Reading a minibinder interface, swap by swap

A tyrosine on a short helix marks one side of the binding site on this target, a DUF4253 domain-containing protein from Xanthomonadaceae. Facing it is a three-helix minibinder of 74 residues. Every structure and binding outcome here is computed, and none has been measured.

Target sequence: MEVSKSRAALLREIFAQGFRTPDWRHKEPPPVVSAEMFFADNDDNECIAVNLDDHPGVDFFRSKLADIAAKPEVAAVLVNIYDLDPVIYGGWPYAENVHILTSAPEEIVQDWAAELHSDGAAEGWPYGEPRQHPQAVDGQRWWWLSWD

Starting binder: SAELARLTAEFSRLERELRAYLKRHPGIDTVREWVRASRYVPFEPRHQATAERRYRRMQAVLPRWIEAYLRAAD

Computed backbone of the complex, before any changes:
């Protein structure tokens, strides 16, 4: 049986980061992967922001996050891996948050969050700093977006 | 692959059992909702401990499933 190369590559990366089930007390941070890796060939319309009433689908998030990642003031766009259960049933890993490394001012980051139908952006790491991520340089800050 | 099918069935059984428990204690319909609520709601400690044990058992299937899946990808 042929398997998706992109899905397999994503799972290998998650496993290499020391796969973690969600810790509801937030004692260990979840794996993070680039939005590019997460969305490559991803056809699971429920892989992110599943709580949205009028969900725009996976292609919307892929496209919008790729546009943000291409901006010169953006150094990285990551997603955290909250849940692997869908993979067993043919789905993709579920991403809970988007993380953006950028020198952009807060007002601009909040505009991006609004375009993504997010509850808003906050600075930092909600579940503690992940095991691996790009390092911020002068003027860059890590932001996270959620859909609750 | 017969191994993937067996592990899928094992995971599905454990998930159904956990969902049935969560519907009784604390009255939540899905595992995902319960995991999220567990961040904020101080559920009854004995019930929460039982649910967490069932959840860990269910989740222990995932590494085995993923390894089998990746072997099939080789």
């Amino acid at each position: 049986m042929e398997v998706s190369k992109s899905r397999a590559a994503l799972l290998r990366e998650i496993f290499a980061q020391g796969f973690r089930t969600p810790d509801w007390r937030h004692k260990e941070p979840p794996p993070v992967v680039s939005a590019e890796m997460f969305f490559a060939d991803n056809d699971d319309n429920e892989c992110i922001a599943v709580n949205l009433d009028d969900h725009p689908g996976v292609d919307f998030f892929r496209s919008k996050l790729a546009d943000i990642a291409a901006k010169p003031e953006v150094a990285a766009v990551l997603v955290n891996i909250y849940d692997l259960d869908p993979v067993i049933y043919g789905g993709w890993p579920y991403a809970e948050n988007v993380h953006i490394l950028t020198s952009a001012p807060e007002e601009i980051v909040q505009d991006w969050a609004a375009e993504l139908h997010s509850d808003g952006a906050a600075e930092g790491w909600p579940y503690g700093e992940p095991r691996q991520h790009p390092q911020a340089v002068d003027g860059q800050r890590w932001w996270w977006l959620s859909w609750d | 692959s017969a191994e993937l099918a067996r592990l899928t069935a094992e995971f599905s059984r454990l998930e159904r059992e956990l969902r049935a428990y969560l519907k009784r204690h604390p009255g939540i319909d899905t595992v995902r909702e319960w995991v999220r609520a567990s961040r904020y709601v101080p559920f009854e400690p004995r019930h929460q401990a039982t649910a967490e044990r069932r959840y860990r058992r269910m989740q222990a299937v995932l590494p085995r499933w993923i390894e089998a899946y990746l072997r099939a990808a080789d």

1. What does S38N+Y69K do, when binder Ser38 rests on target Trp24, and binder Tyr69 lies against target Val3, Arg7, Ala8 and Leu11, with a hydrogen bond to Arg7? Predicted affinity falls, and the starting design stays. The binder cannot be placed reliably, so there are no new contacts to read, and neither swap can be blamed alone.

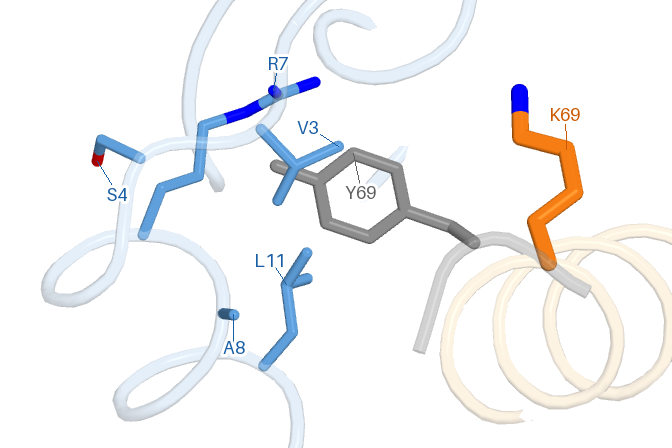
Y69K, with the old side chain in gray, the new one in orange, and target Val3, Arg7, Ala8 and Leu11 in blue. Throughout, dashed lines are the polar contacts of just the one model drawn; the discussion ignores those that don't recur across predictions.

2. Binder Phe11, in the first helix, sits against target Asp85, Ile88 and Tyr89, so what comes of adding a hydroxyl with F11Y? Predicted affinity holds steady, and the swap is left behind. The ring keeps its partners and adds a hydrogen bond to Asp85, perhaps offset by losses elsewhere, including the bond from binder Glu15 to target Tyr89.

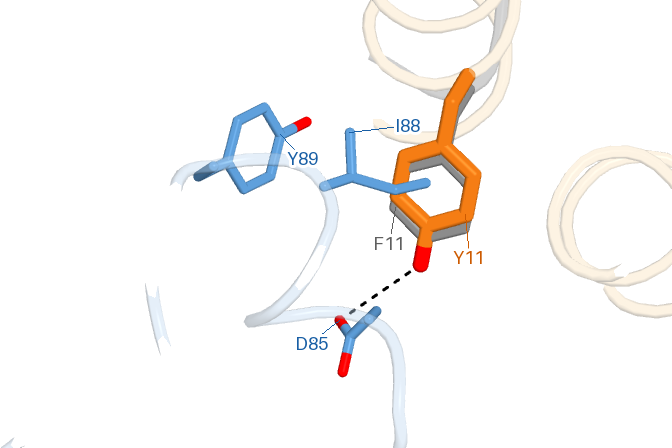
F11Y beside target Asp85, Ile88 and Tyr89.

3. How does L62K fare in the third helix, where binder Leu62 meets the nonpolar target residues Phe19, Leu84 and Ile88? It is expected to make little difference, and leucine stays. Lysine still touches Leu84 and forms a salt bridge with target Asp85, which may make up for the lost packing.

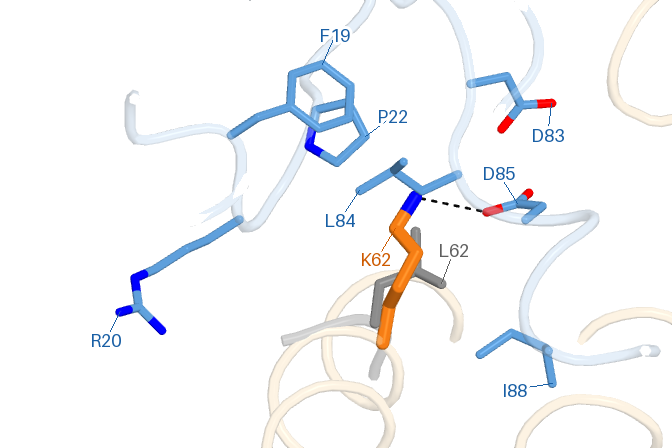
L62K among target Phe19, Leu84, Asp85 and Ile88.

4. What if T8S removes a methyl group from binder Thr8, which leans on target Ile88 and Tyr89 from the first helix? Predicted affinity is about the same, and threonine remains. Serine only grazes Ile88, suggesting that this bit of packing contributes little.

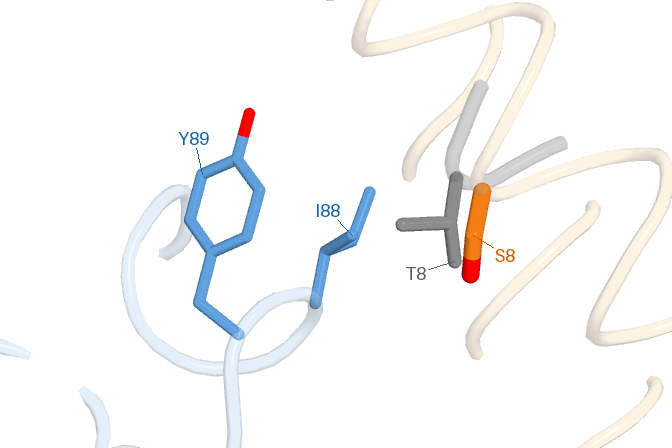
T8S next to target Ile88 and Tyr89.

5. What happens when Y69I puts a branched hydrocarbon in place of binder Tyr69, whose ring covers target Val3, Arg7, Ala8 and Leu11 near the end of the third helix? The swap is expected to hurt and is dropped. No dependable model of the complex emerges, but nonpolar character alone seems insufficient here.

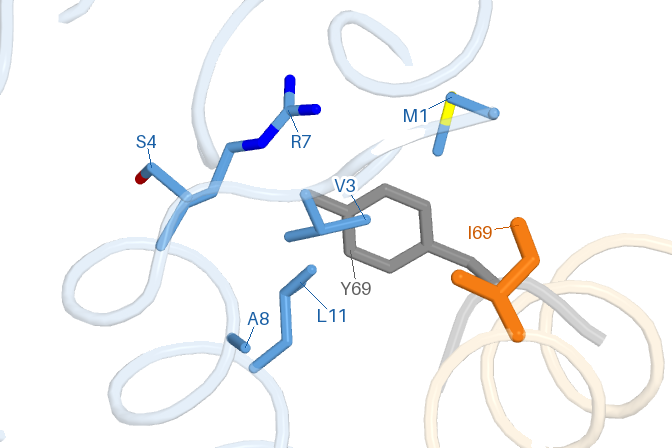
Y69I with target Val3, Arg7, Ala8 and Leu11.

6. In the second helix, binder Val35 touches target Pro22 and Trp24, so what follows from the long, charged side chain of V35R? Predicted affinity rises, making this the best design so far. Arginine forms a salt bridge with target Asp83, lies against target Tyr82 and hydrogen-bonds to its backbone. The likely gain comes from polar partners that valine has neither the reach nor the chemistry to use.

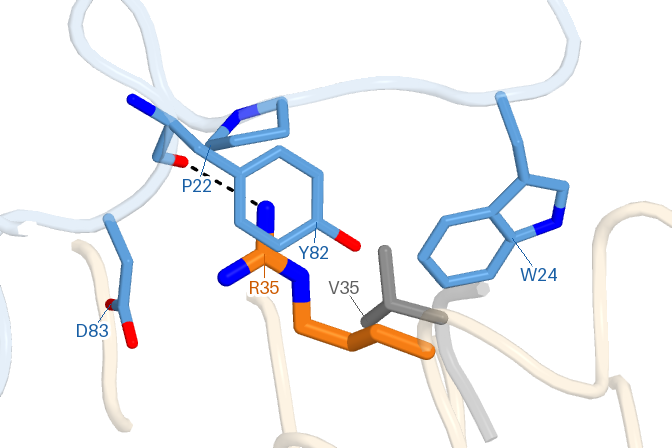
V35R amid target Pro22, Trp24, Tyr82 and Asp83.

7. With binder Arg35 in place, how does Y69V turn out, given that Tyr69 now touches target Met1 as well as its earlier partners? Predicted affinity falls steeply, so tyrosine stays. The binder's position is too uncertain to interpret, though valine is probably too short to cover this patch and has no hydroxyl to offer.

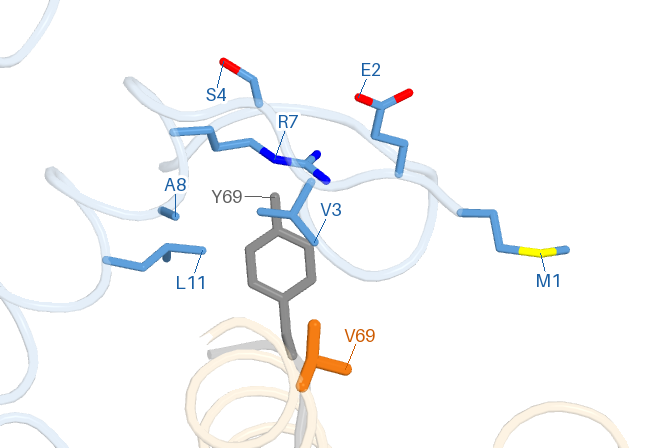
Y69V near target Met1, Val3, Arg7, Ala8 and Leu11.

8. What does E15I change, when binder Glu15 in the first helix both touches and hydrogen-bonds to target Tyr89? Predicted affinity hardly moves, and glutamate is retained. Isoleucine makes only glancing contact with target Asp85 and Tyr89, so the hydrogen bond appears dispensable, at least when the charge goes with it.

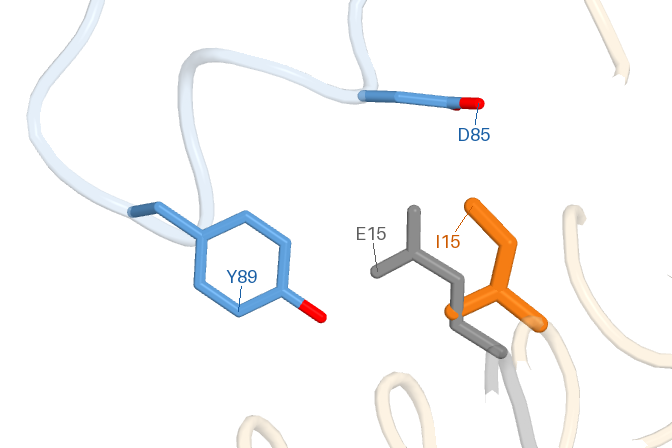
E15I alongside target Asp85 and Tyr89.

9. How about F11W+Y69S, which enlarges the binder ring facing target Asp85, Ile88 and Tyr89 while removing the one beside target Arg7 and Leu11? The pair is expected to hurt and is set aside. Tryptophan touches Asp85 and Ile88 and hydrogen-bonds to Tyr89, while binder Ser12 and Glu15 lose their bonds to that tyrosine. Binder Ser69 finds no lasting partner. Earlier swaps make the loss of Tyr69 a likely cause, but tryptophan may share the blame.

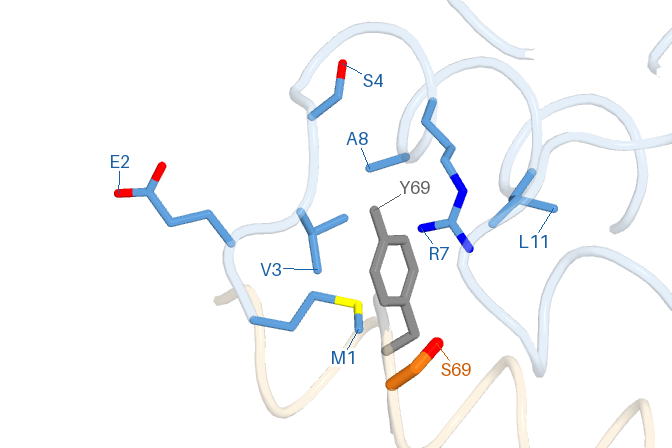
Y69S facing target Met1, Val3, Arg7, Ala8 and Leu11.

10. Binder Arg36, in the second helix, just brushes target Asn51, Tyr82, Tyr94 and Asp148, so what does a ring do there in R36Y? Predicted affinity stays level, and arginine keeps its place. Tyrosine only skims Tyr82 and Asp148, apparently trading one marginal fit for another.

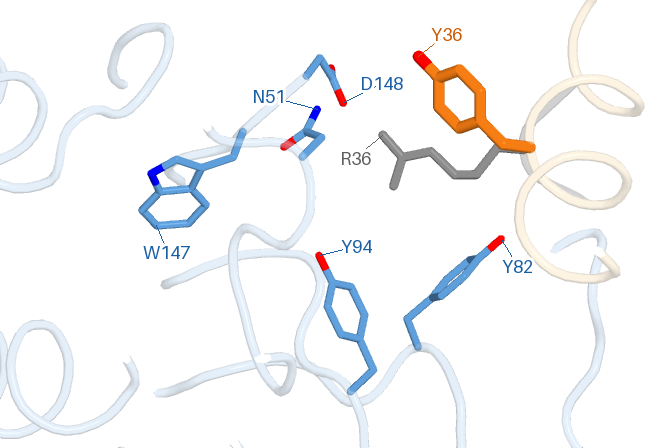
R36Y with target Asn51, Tyr82, Tyr94 and Asp148.

11. What results from L62Y, with binder Leu62 now resting on target Leu84 and Ile88? Predicted affinity falls sharply, and the swap is discarded. Yet tyrosine keeps both partners, adds target Phe19 and Asp85, and hydrogen-bonds to Asp85 and the nearby backbone. These contacts do not explain the fall, though fitting a rigid ring and burying its hydroxyl may be costly.

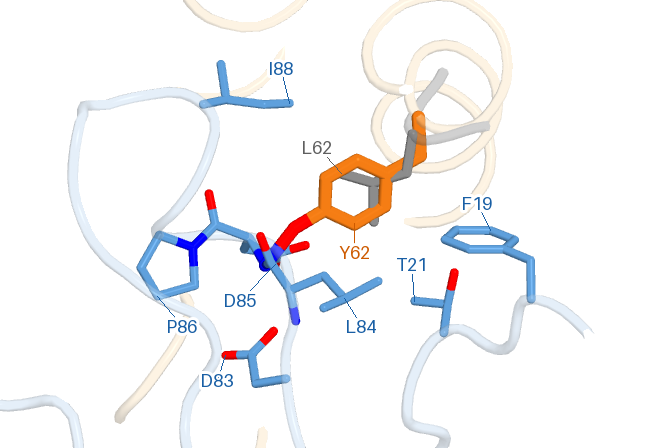
L62Y among target Phe19, Leu84, Asp85 and Ile88.

12. What does R56W+Q59Y do in the third helix, where binder Arg56 sits near the like-charged target Arg25, and binder Gln59 touches target Thr21 and hydrogen-bonds to target Asp85? Together the swaps are expected to hurt, and neither is kept. Tryptophan lies on target Thr21 and Asp23, and tyrosine on target Phe19 and Pro22. Losing the bond to Asp85 may outweigh this packing, but the two effects cannot be separated.

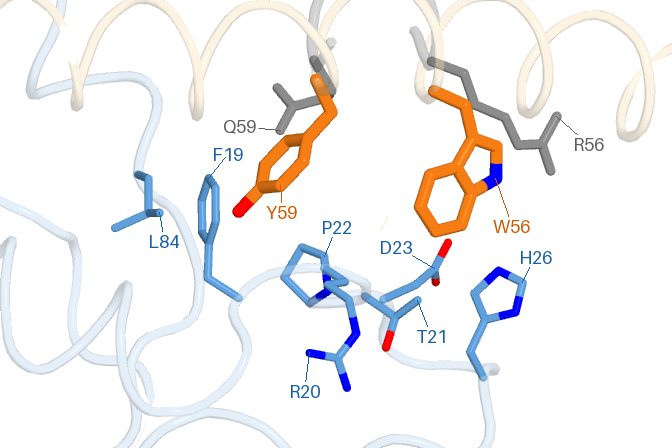
R56W+Q59Y beside target Phe19, Thr21, Pro22 and Asp23.

13. Binder Arg32 and Arg35 both form salt bridges with target Asp83 and touch target Tyr94 and Tyr82 respectively, so how does R32L+R35H fare? Predicted affinity falls a long way, and both arginines stay. Leucine makes no stable contact, while histidine touches both tyrosines and hydrogen-bonds to Asp83. Since histidine is mostly neutral, the joint loss of positive charge is a plausible cause.

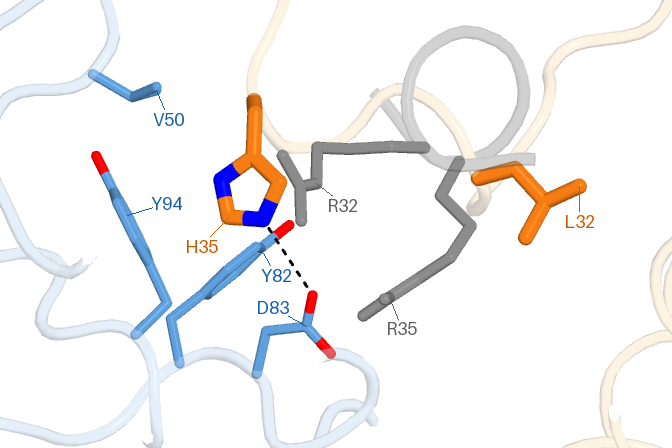
R32L+R35H, with the old binder laid onto the new pose, near target Val50, Tyr82, Asp83 and Tyr94.

14. What about L62H, which sets a smaller, polar ring where binder Leu62 meets target Leu84 and Ile88? It is expected to hurt, so leucine remains. Histidine preserves those contacts and hydrogen-bonds to target Asp85. With lysine tolerated and both rings disfavored, shape and flexibility seem to matter more here than added hydrogen bonds.

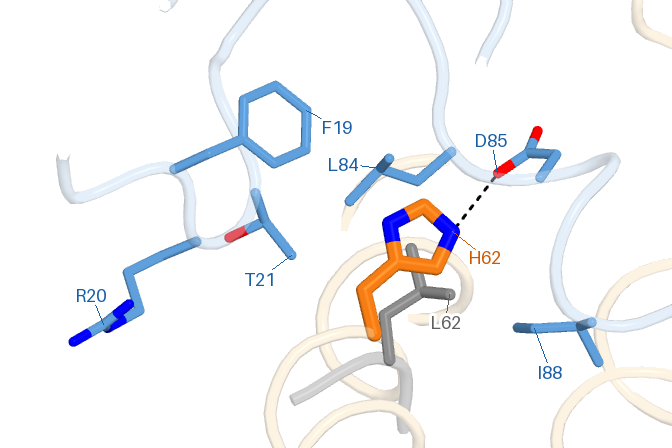
L62H next to target Leu84, Asp85 and Ile88.

15. How does the third helix respond to P63V+W65F, when binder Pro63 touches target Phe15 and binder Trp65 covers target Val87 and Ile88? Predicted affinity rises, and both swaps join V35R in the best design so far. Valine meets target Arg20, phenylalanine keeps the old ring's partners and adds target Met1, and binder Ile66 gains target Leu11 and Leu84. Removing proline may steady the helix, or the smaller ring may let it settle closer, but neither swap earns sole credit.

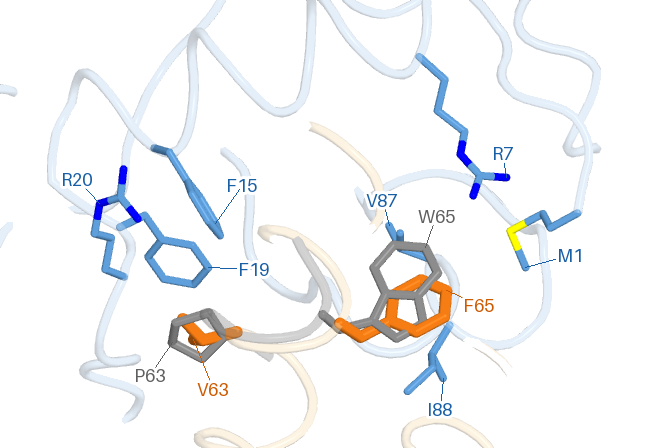
P63V+W65F with target Met1, Phe15, Arg20, Val87 and Ile88.

16. What if V63F enlarges binder Val63, which rests against target Arg20? Predicted affinity is essentially unchanged, and valine carries on. Phenylalanine reaches target Phe15 and Phe19 as well as Arg20, so extra nonpolar contact here seems to bring little net benefit.

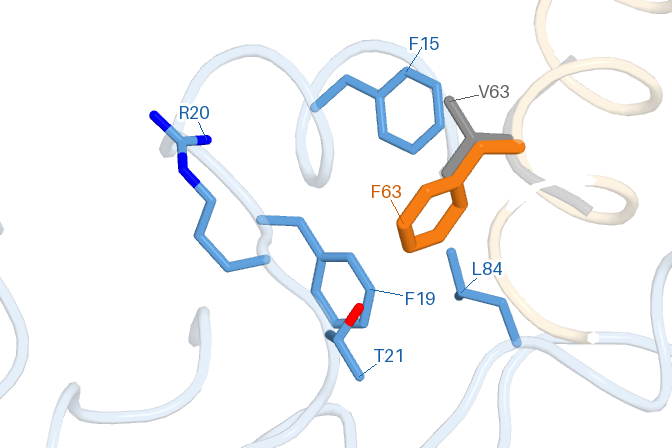
V63F facing target Phe15, Phe19 and Arg20.

17. Binder Glu15 hydrogen-bonds to target Tyr89 while lying near the negative target Asp85, so what does shortening it with E15D do? The swap is expected to hurt and is not adopted. Aspartate scarcely reaches Tyr89, and binder Arg35 and Arg39 lose their salt bridges to target Asp83 and Glu96. Isoleucine also gives up the Tyr89 bond without a predicted cost, so the cause may be a charge left unpartnered, or those wider changes.

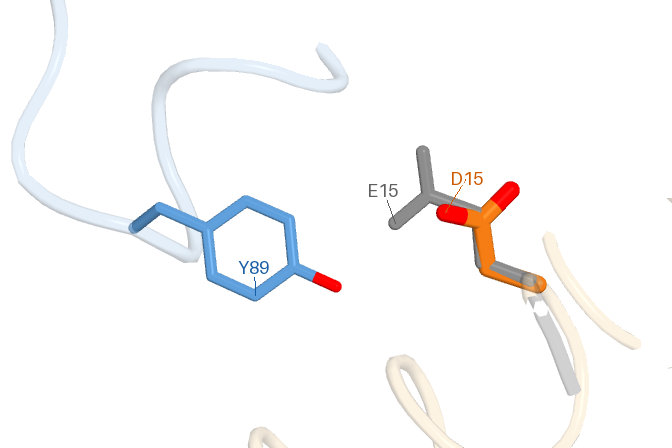
E15D beside target Tyr89.

18. What happens when Y55D replaces binder Tyr55, a third-helix ring lying on target Trp24, with a small acid? The swap is expected to help, and this becomes the best design so far. Aspartate forms a salt bridge with target Arg25. Binder Arg35 also comes against Arg25, gains a salt bridge with target Asp85 and loses its bond to the backbone of target Tyr82. The new acid may both pair with Arg25 and ease the repulsion between these arginines.

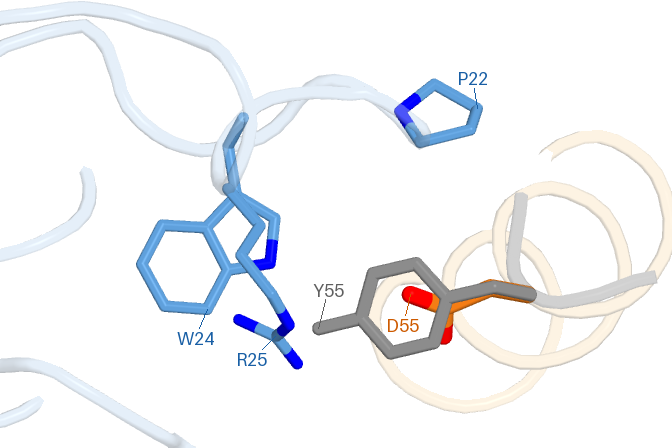
Y55D near target Pro22, Trp24 and Arg25.

19. How does S12R+L70I turn out, when binder Ser12 hydrogen-bonds to target Tyr89, and binder Leu70 touches target Ala8, Leu11 and Arg12, its backbone bonding to that arginine? Predicted affinity falls, and the pair is dropped. The new arginine lies on Tyr89 without the hydrogen bond, isoleucine loses Ala8 and the backbone bond, and binder Asp55 loses its salt bridge. Any of these losses could contribute.

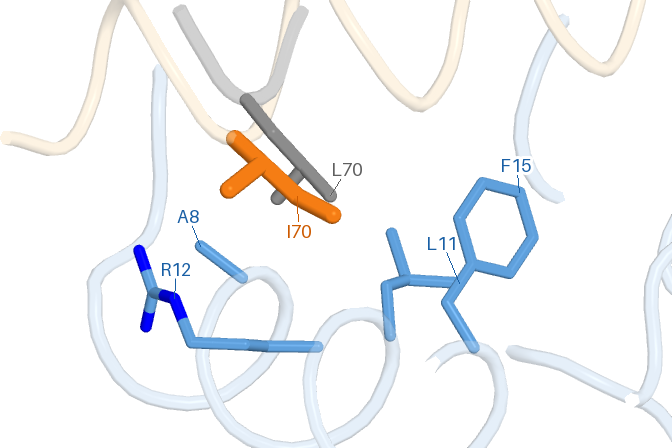
L70I with target Ala8, Leu11, Arg12 and Phe15.

The best design overall carries V35R+Y55D+P63V+W65F. Its predicted affinity is far above that of the start, and its interface is modelled with confidence.

Final binder: SAELARLTAEFSRLERELRAYLKRHPGIDTVREWRRASRYVPFEPRHQATAERRDRRMQAVLVRFIEAYLRAAD

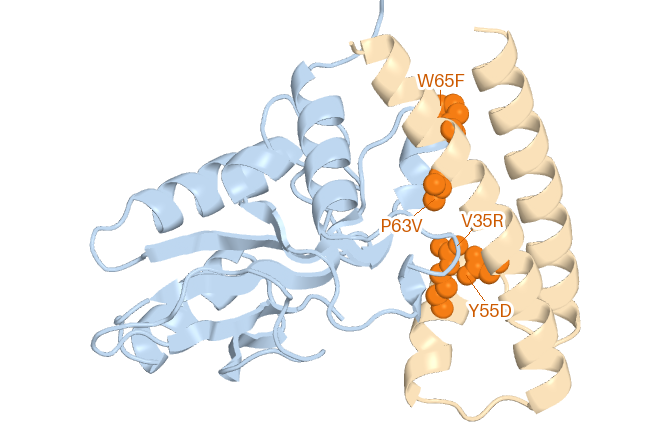
The whole final complex, with the target in pale blue, the binder in pale orange and the side chains that differ from the start as orange spheres.

The predictions favor a binder that matches the target's charges. In the second helix, that means arginines at 32 and 35 facing target Asp83, with binder Arg35 also reaching target Asp85. Binder Arg39 pairs with target Glu96, though no swap tests it. At binder position 55, an aspartate facing target Arg25 is preferred to tyrosine.

Along the rest of the third helix, they favor well-fitted nonpolar side chains. Binder Tyr69 covers target Val3, Arg7, Ala8 and Leu11, and every design that replaces it has lower predicted affinity. Position 62 suits leucine, or a flexible lysine, against target Leu84. Binder Val63 and Phe65 are favored as a pair, with Ile66 and Leu70 completing that face. In the first helix, position 11 accepts phenylalanine or tyrosine against target Ile88 and Tyr89, and position 8 accepts threonine or serine.

The changes to avoid in the binder, by these predictions, are losing Tyr69, placing tyrosine or histidine at 62, removing the arginines at 32 and 35 together, and shortening Glu15 to aspartate, along with the pairs R56W+Q59Y and S12R+L70I. Extra contacts alone are a poor guide on this target, where the predictions favor matching charge and shape over added bulk.